The target, a protein-arginine-phosphatase from Bacillota: MNILLVCTGNTCRSSMAEGIFKQMLIDSNVENINVSSAGLSAFQGDRANQKAIDVLKNQGIDISGHRARQLTGEMINSSDLILTMTDAHKMSILNYAPKSKGKVFTLKEYARITGGEESGNINLDIHDPYGREYSVYESVMSEIRYEIESIVNKMKQKNN

The starting design, a 67-residue minibinder: QKPLSEEEKRELYSELKKYLEEFFKKNGIDDSQLHDVIGNIFFVKNQPDGTDEAFEEEIERQLKKFQ

This is the structural model for those sequences.
């Protein structure tokens, strides 16, 4: 199963989400899940933001080797699940690749669907830490971790 | 239209960012979403079939959300 995480630049939110997701899959012994990330408007090969690297390092997760990737139609087509940080990201992908409709969700939306809830009128966006202080990156990291933990826990139940 | 080089993309991104920063400041708009707005607009240009017309239309569409 190929999961693609998407944000704007692939240097903050989706790079952190990729690192967190991969580590949780390892820690939970969940196999046959491949996680990658890309940005709607990434500069190919950019490093993750230093604050994102530092926040995850404090959690024992090393993303210093991360290199930003521009989202392509091929990445969309080859993914089984696409998880975006915001609804606007989701809508941009659906506008570009309408056939992806059944596999594109926001991270928060998907976490709630796996919990048996519909995501009606609640805010399903993970806010952008870009250009903000370290404490904002910590808050965003904690929010991402919470949602991914919910998703991985459901994957463990299905495998069991 | 000829695809932009990575350098040309960075230049265009910088120009769009500067324009949108001034627009948000002039209109008193909170800039917490600015980076994502730039990215959604620029995504239109980053496609293999992206055009200047589609790019300019997307700028207008996004800015209408703040008016």
């Amino acid at each position: 199963m190929n999961i693609l995480l998407v944000c704007t630049g692939n240097t903050c939110r989706s790079s952190m989400a990729e690192g967190i997701f991969k580590q949780m899959l390892i820690d939970s012994n969940v196999e046959n899940i491949n996680v990658s990330s890309a940005g709607l408007s990434a500069f190919q090969g950019d490093r993750a933001n230093q604050k994102a690297i530092d926040v995850l390092k404090n959690q024992g997760i090393d993303i210093s080797g991360h290199r930003a990737r521009q989202l392509t139609g091929e990445m969309i087509n080859s993914s089984d699940l696409i998880l975006t940080m915001t609804d606007a990201h989701k809508m941009s992908i659906l506008n570009y690749a309408p056939k992806s409709k059944g596999k594109v969700f926001t991270l928060k939306e998907y976490a709630r669907i796996t919990g048996g809830e519909e995501s009606g009128n609640i805010n399903l966006d993970i806010h952008d830490p870009y250009g903000r202080e370290y404490s904002v990156y910590e808050s965003v990291m904690s929010e991402i971790r919470y949602e991914i933990e919910s998703i991985v826990n459901k994957m463990k139940q299905k495998n069991n | 239209q000829k695809p932009l080089s990575e350098e040309e993309k960075r230049e265009l991104y910088s120009e769009l960012k500067k324009y949108l920063e001034e627009f948000f400041k002039k209109n008193g708009i909170d800039d917490s979403q600015l980076h994502d707005v730039i990215g959604n607009i620029f995504f239109v240009k980053n496609q293999p079939d992206g055009t200047d017309e589609a790019f300019e239309e997307e700028i207008e569409r996004q800015l209408k959300k703040f008016q």

The site on the target was built mostly from loops, which supplied Thr8, the stretch from Leu40 to Asp46, Gln70, Leu71, Asp128, Tyr130 and Arg132. Target helices added Arg13, His89, Ser92 and Tyr96. The binder faced this surface with its first two helices and the loops flanking the second. All structures and binding effects described here were computed, and none was measured. Each design was made from the best one so far, called the baseline, and compared with it.

## Design 1: Asn46 and Pro48

Mutating Asn46 to Glu together with Pro48 to Phe greatly weakened the predicted interaction. Asn46, at the end of binder helix 2, had hydrogen-bonded to target Gln70, which Glu only grazed. In the following loop, Pro48 had brushed target Tyr96, while Phe found no lasting partner. Binder Asp31 gained a salt bridge to target Arg132, but helix 2 lost its backbone hydrogen bonds to target Ser41. The blame could not be divided between the mutations, and neither was kept.

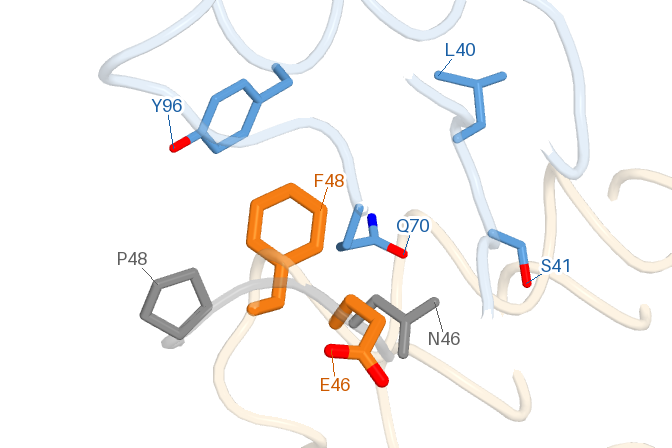
Asn46 to Glu and Pro48 to Phe near target Gln70 and Tyr96, with old side chains gray, new ones orange and target residues blue. Each close-up shows one of several predicted models, with close polar atoms joined by dashes; only those that persist from model to model count as bonds in the text.

## Design 2: Tyr13 and Pro48

Against the baseline, the variant with Tyr13 to Ile and Pro48 to Asp ranked far lower for predicted binding. In helix 1, Ile still packed on target Phe43, as Tyr had, while Asp48 made no steady contact. Binder Lys9 gained contacts, but the salt bridge from binder Arg10 to target Asp46 disappeared. Losing an aromatic ring or a proline's backbone restraint might each have mattered. The pair was dropped.

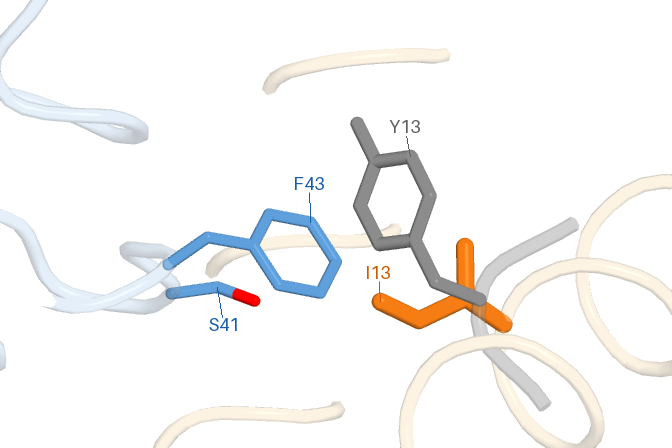
Tyr13 to Ile beside target Ser41 and Phe43.

## Design 3: Phe43

Bearing Phe43 to Leu, the binder was predicted to bind far less strongly. The binder's Phe43, in helix 2, had packed against target Leu40, Leu71, Ser92 and Tyr96. Leu reached the same residues, but its backbone hydrogen bond went to target Leu40 instead of Ser41, and binder Gly39 lost its own bond to Ser41. The smaller side chain probably filled this largely hydrophobic pocket less well and let the helix shift. Phe stayed.

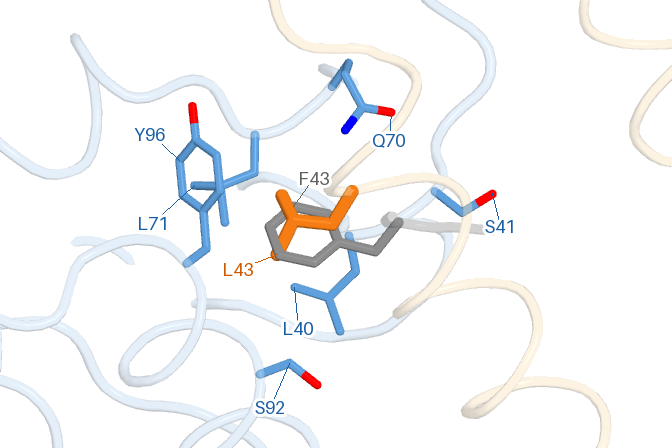
Binder Phe43 to Leu among target Leu40, Leu71, Ser92 and Tyr96.

## Design 4: Asn40

Modelling placed Asn40 to Ser about level with the baseline. Both side chains hydrogen-bonded from helix 2 to target Ser92, so the shorter residue apparently did the same job. The mutation was not adopted.

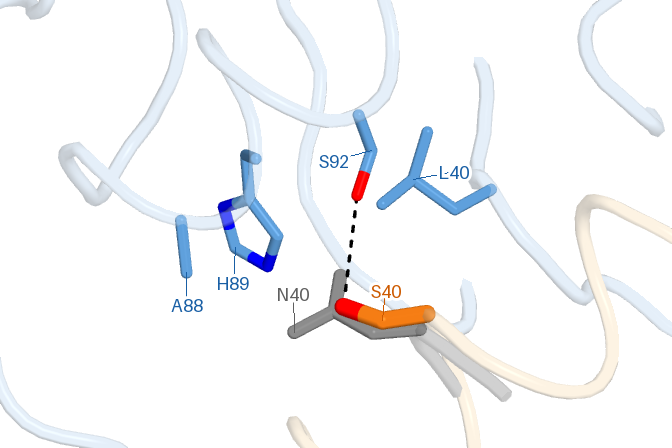
Asn40 to Ser near target His89 and Ser92.

## Design 5: Asn40 and Asn46

Mutating Asn40 to Thr along with Asn46 to Ile strengthened the predicted interaction. Thr40 gave up the hydrogen bond to target Ser92 and only brushed it, while Ile46 packed on target Gln70 without hydrogen-bonding. The contacts did not explain the gain, though exposed hydrogen bonds are often worth little because water competes for them. Neither mutation could be credited alone, and both entered the baseline.

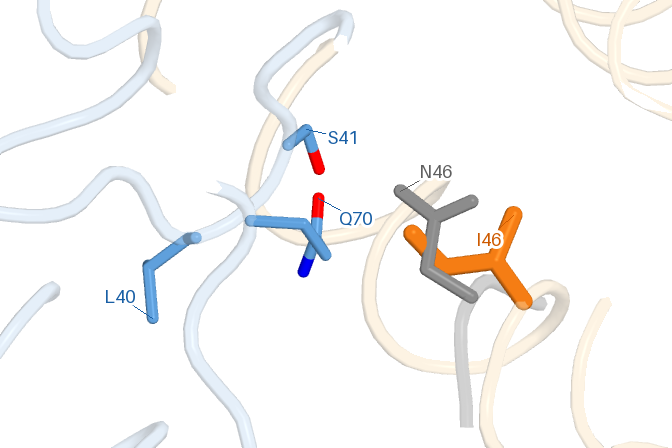
Asn46 to Ile near target Leu40, Ser41 and Gln70.

## Design 6: Phe42

Compared with the new baseline, the Phe42 to Leu variant ranked higher for predicted binding. From helix 2, Phe had packed on target Ser41 and Phe43, whereas Leu touched only Ser41. Meanwhile binder Glu6 and Lys9 gained hydrogen bonds to the backbone of target Gln44 and Ala42, respectively, and Lys9 packed on target Phe43. The smaller residue may have let helix 1 settle against this loop. Leu42 was carried forward.

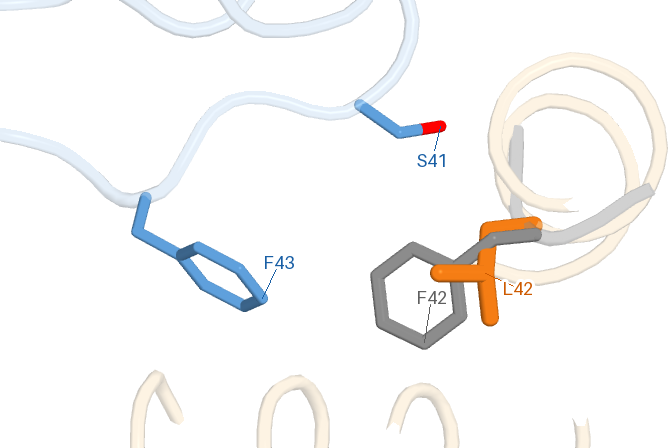
Phe42 to Leu beside target Ser41 and Phe43.

## Design 7: Gln47

With Gln47 to Glu, the binder was expected to bind about as strongly as before. This loop residue lost its hydrogen bond to target Tyr96 but still packed on it. Binder Pro48 and Ile46 picked up packing on target Tyr96 and Ser41, respectively, perhaps in compensation. Gln47 remained.

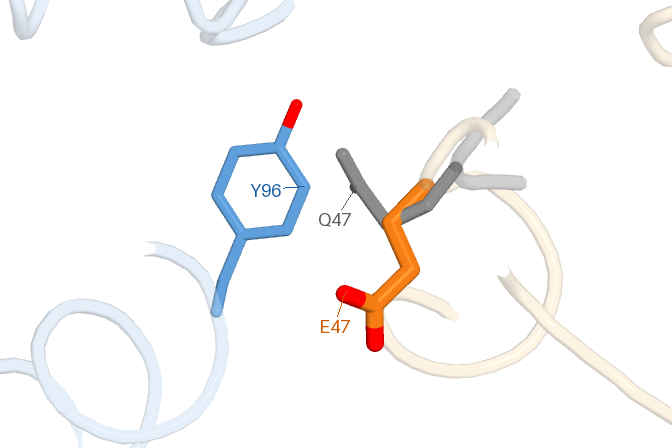
Gln47 to Glu beside target Tyr96.

## Design 8: Gly39

The computation put Gly39 to Thr far below the baseline. Gly39, in helix 2, had made a backbone hydrogen bond to target Ser41. With Thr, the complex could not be modelled with confidence, so its contacts were unknown. Glycine lets a backbone approach very closely, and a branched side chain probably did not fit. Gly was retained.

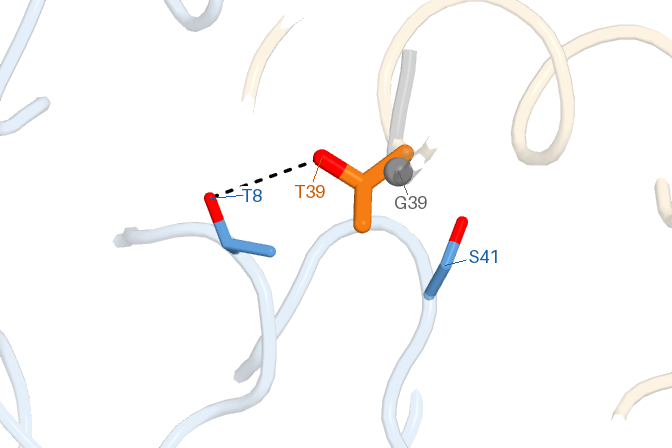
Gly39 to Thr near target Thr8 and Ser41.

## Design 9: Asp36

The effect of Asp36 to Asn was to weaken the predicted interaction. Asp36, in helix 2, had hydrogen-bonded to target Thr8 and formed a salt bridge with target Arg13, despite lying near the negative Asp128 of the target. Asn hydrogen-bonded to both Thr8 and Arg13 but carried no charge, and binder His35 stopped packing on Asp128. Since Asn and Asp are nearly the same shape, the salt bridge seemed to outweigh the nearby repulsion. Asp stayed.

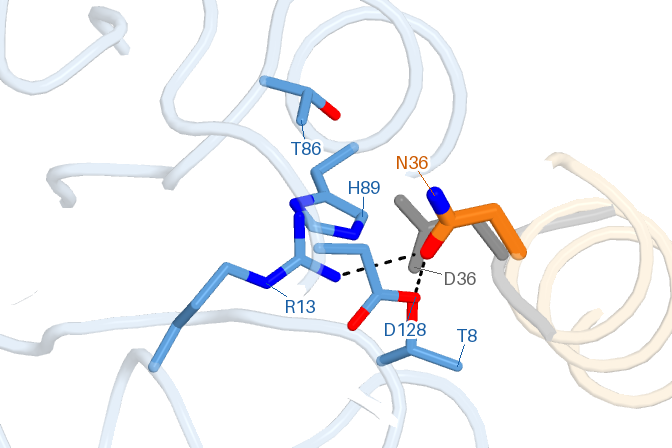
Asp36 to Asn among target Thr8, Arg13 and Asp128.

## Design 10: Asp36 and Leu42

Set against the baseline, the variant with Asp36 to Ser and Leu42 to Phe ranked far lower for predicted binding. Ser36 lost the salt bridge and merely grazed target Thr8 and Ala88. Phe42 packed on target Ser41, as Leu had, but binder Lys9 lost its contacts with target Ala42, Phe43 and Gln70, partly reversing the changes of design 6. Both mutations were discarded.

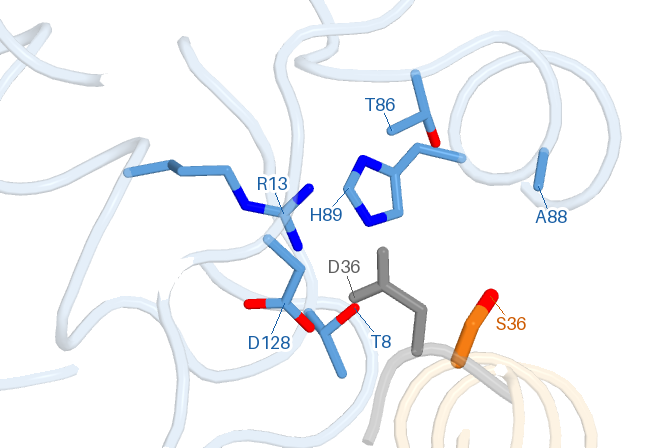
Asp36 to Ser near target Thr8, Arg13 and Ala88.

## Design 11: Phe43

Carrying Phe43 to Met, the binder was predicted to bind less strongly. Met preserved the backbone bond to target Ser41 and the packing on target Leu40, Ser92 and Tyr96, but no longer packed on Leu71. Taken with design 3, this suggested that hydrophobicity was not enough and that the pocket suited a broad, rigid ring. Phe was kept.

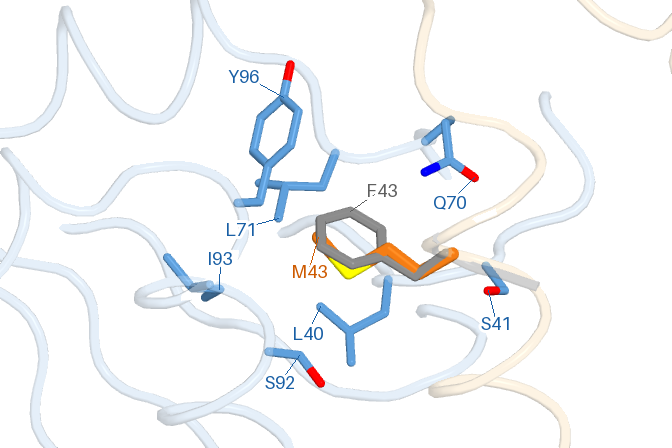
Binder Phe43 to Met among target Leu40, Leu71, Ser92 and Tyr96.

## Design 12: Asp36

Modelling placed Asp36 to Ser, on its own, below the baseline. Ser lost the bonds to target Thr8 and Arg13, and binder His35 lost its hold on target Asp128. As with Asn, the missing charge was a likely cause. The fall was smaller than in design 10, implying that Phe42 had added to the loss there. The baseline stood.

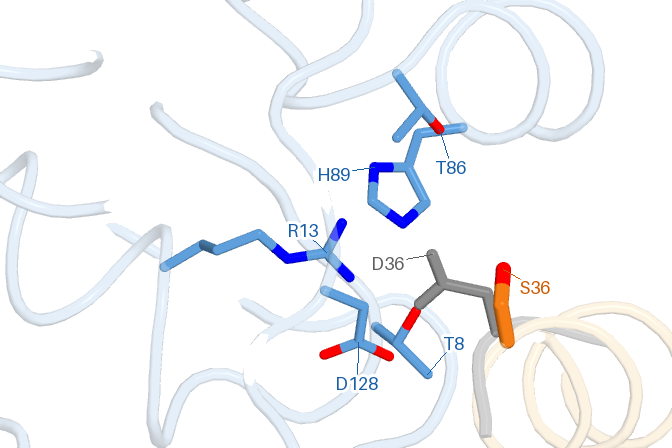
Asp36 to Ser near target Thr8, Arg13 and Asp128.

## Design 13: Leu16 and Thr40

Mutating Leu16 to Ile and Thr40 to Ala left the predicted interaction essentially unchanged. Position 16, in helix 1, had no stable target contact with either residue. Thr40 had lightly touched target Leu40 and Ser92, and Ala still brushed Ser92, so position 40 seemed not to need a polar group. Neither mutation was adopted.

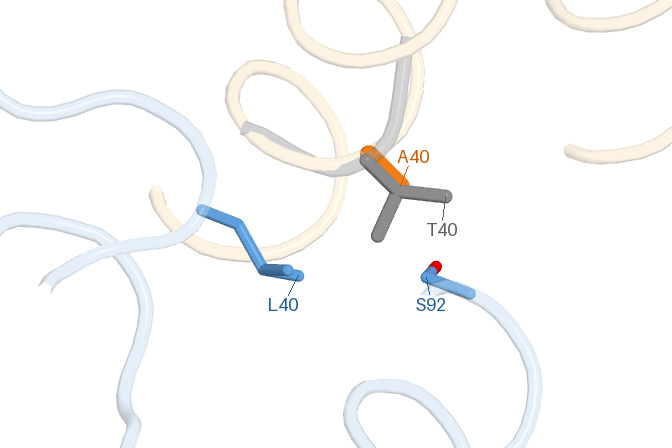
Thr40 to Ala near target Leu40 and Ser92.

## Design 14: Arg61

Compared with the baseline, the Arg61 to Leu variant ranked about equally for predicted binding. Neither residue made lasting contact with the target from helix 3, which probably explained why removing the charge mattered so little. Arg61 remained.

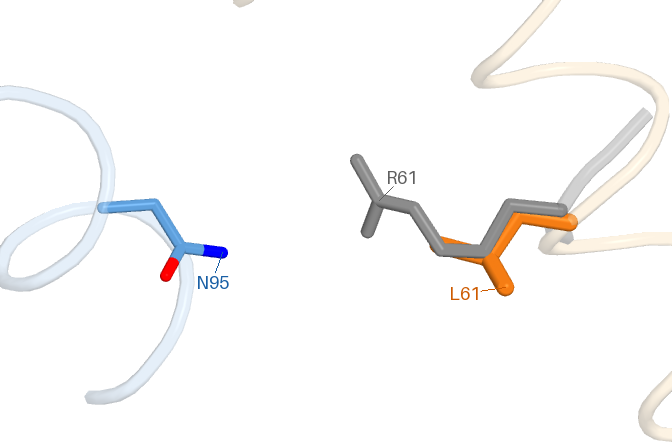
Arg61 to Leu, shown with target Asn95.

## Design 15: His35 and Ile46

Bearing His35 to Glu and Ile46 to Asn, the binder was expected to bind with much the same strength. His35, in helix 2, had packed on target Thr8, Asp128 and Tyr130 and hydrogen-bonded to Asp128. Glu kept only the Tyr130 packing. Asn46 grazed target Gln70, much as Ile had in this baseline, and binder Gln47 lost its hydrogen bond to target Tyr96. The contacts did not show why these losses were tolerated, and one mutation could have masked the other. Neither was kept.

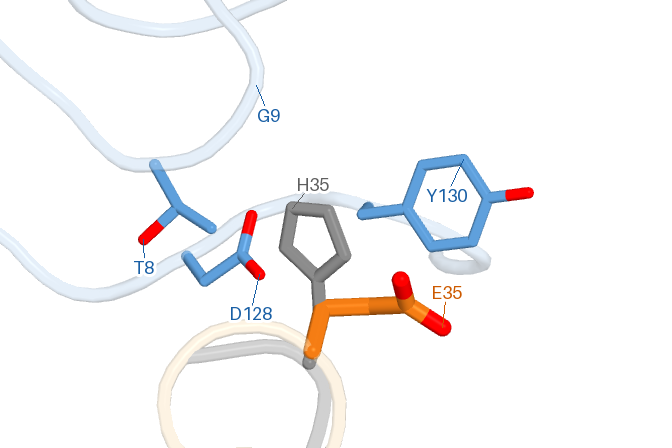
His35 to Glu near target Thr8, Asp128 and Tyr130.

## Design 16: Ser32 and Asp36

The computation put Ser32 to Arg with Asp36 to Ser below the baseline. Ser32, in the loop before helix 2, had skimmed target Asp128 and Arg132, whereas Arg packed on Arg132, bringing like charges together. Ser36 hydrogen-bonded to target Asp128 but gave up Thr8 and Arg13, and binder His35 again lost Asp128. Ser36 alone had caused a similar decline, so Arg32 offered no evident rescue. Both were dropped.

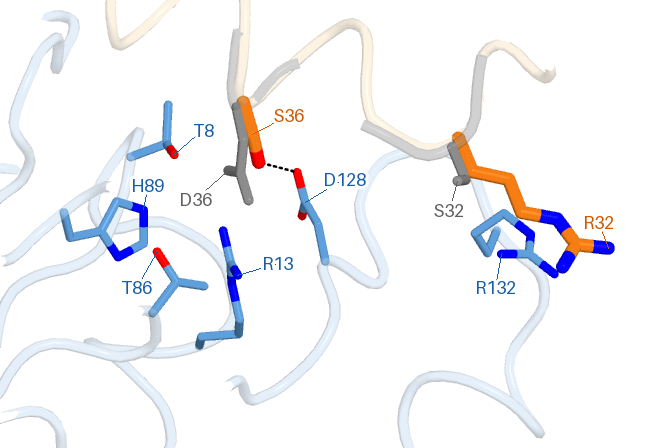
Ser32 to Arg and Asp36 to Ser near target Arg13, Asp128 and Arg132.

## What the predictions favored

The best design overall was design 6, carrying Asn40 to Thr, Phe42 to Leu and Asn46 to Ile. It ranked far above the start for predicted binding, with a confidently modelled interface.

Its sequence: QKPLSEEEKRELYSELKKYLEEFFKKNGIDDSQLHDVIGTILFVKIQPDGTDEAFEEEIERQLKKFQ

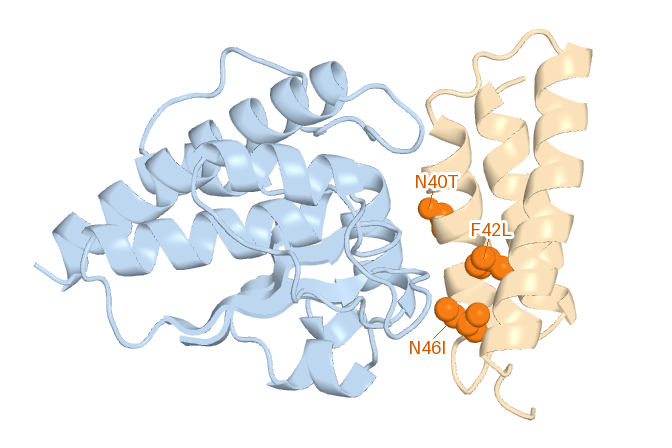
The whole final complex, with the target pale blue, the binder pale orange and side chains that differ from the start as orange spheres.

The predictions favored an interface carried by binder helix 2. They called for a negative Asp at position 36 against target Arg13, Gly at 39 beside target Ser41, and Phe at 43 in the pocket of target Leu40, Leu71, Ser92 and Tyr96. Leu was preferred to Phe at 42, possibly because it let binder Glu6, Lys9, Arg10 and Tyr13 settle on the target loop from Ala42 to Asp46. Thr40 and Ile46 helped as a pair, although position 40 accepted several small residues, and the hydrogen bonds from positions 40, 46 and 47 appeared dispensable.

The changes to avoid, by these predictions, were neutralizing position 36, adding bulk at 39 or 42, and replacing the ring at 43 with an aliphatic chain. Tyr13 and Pro48 were also safer left alone, though they were changed only in double mutants.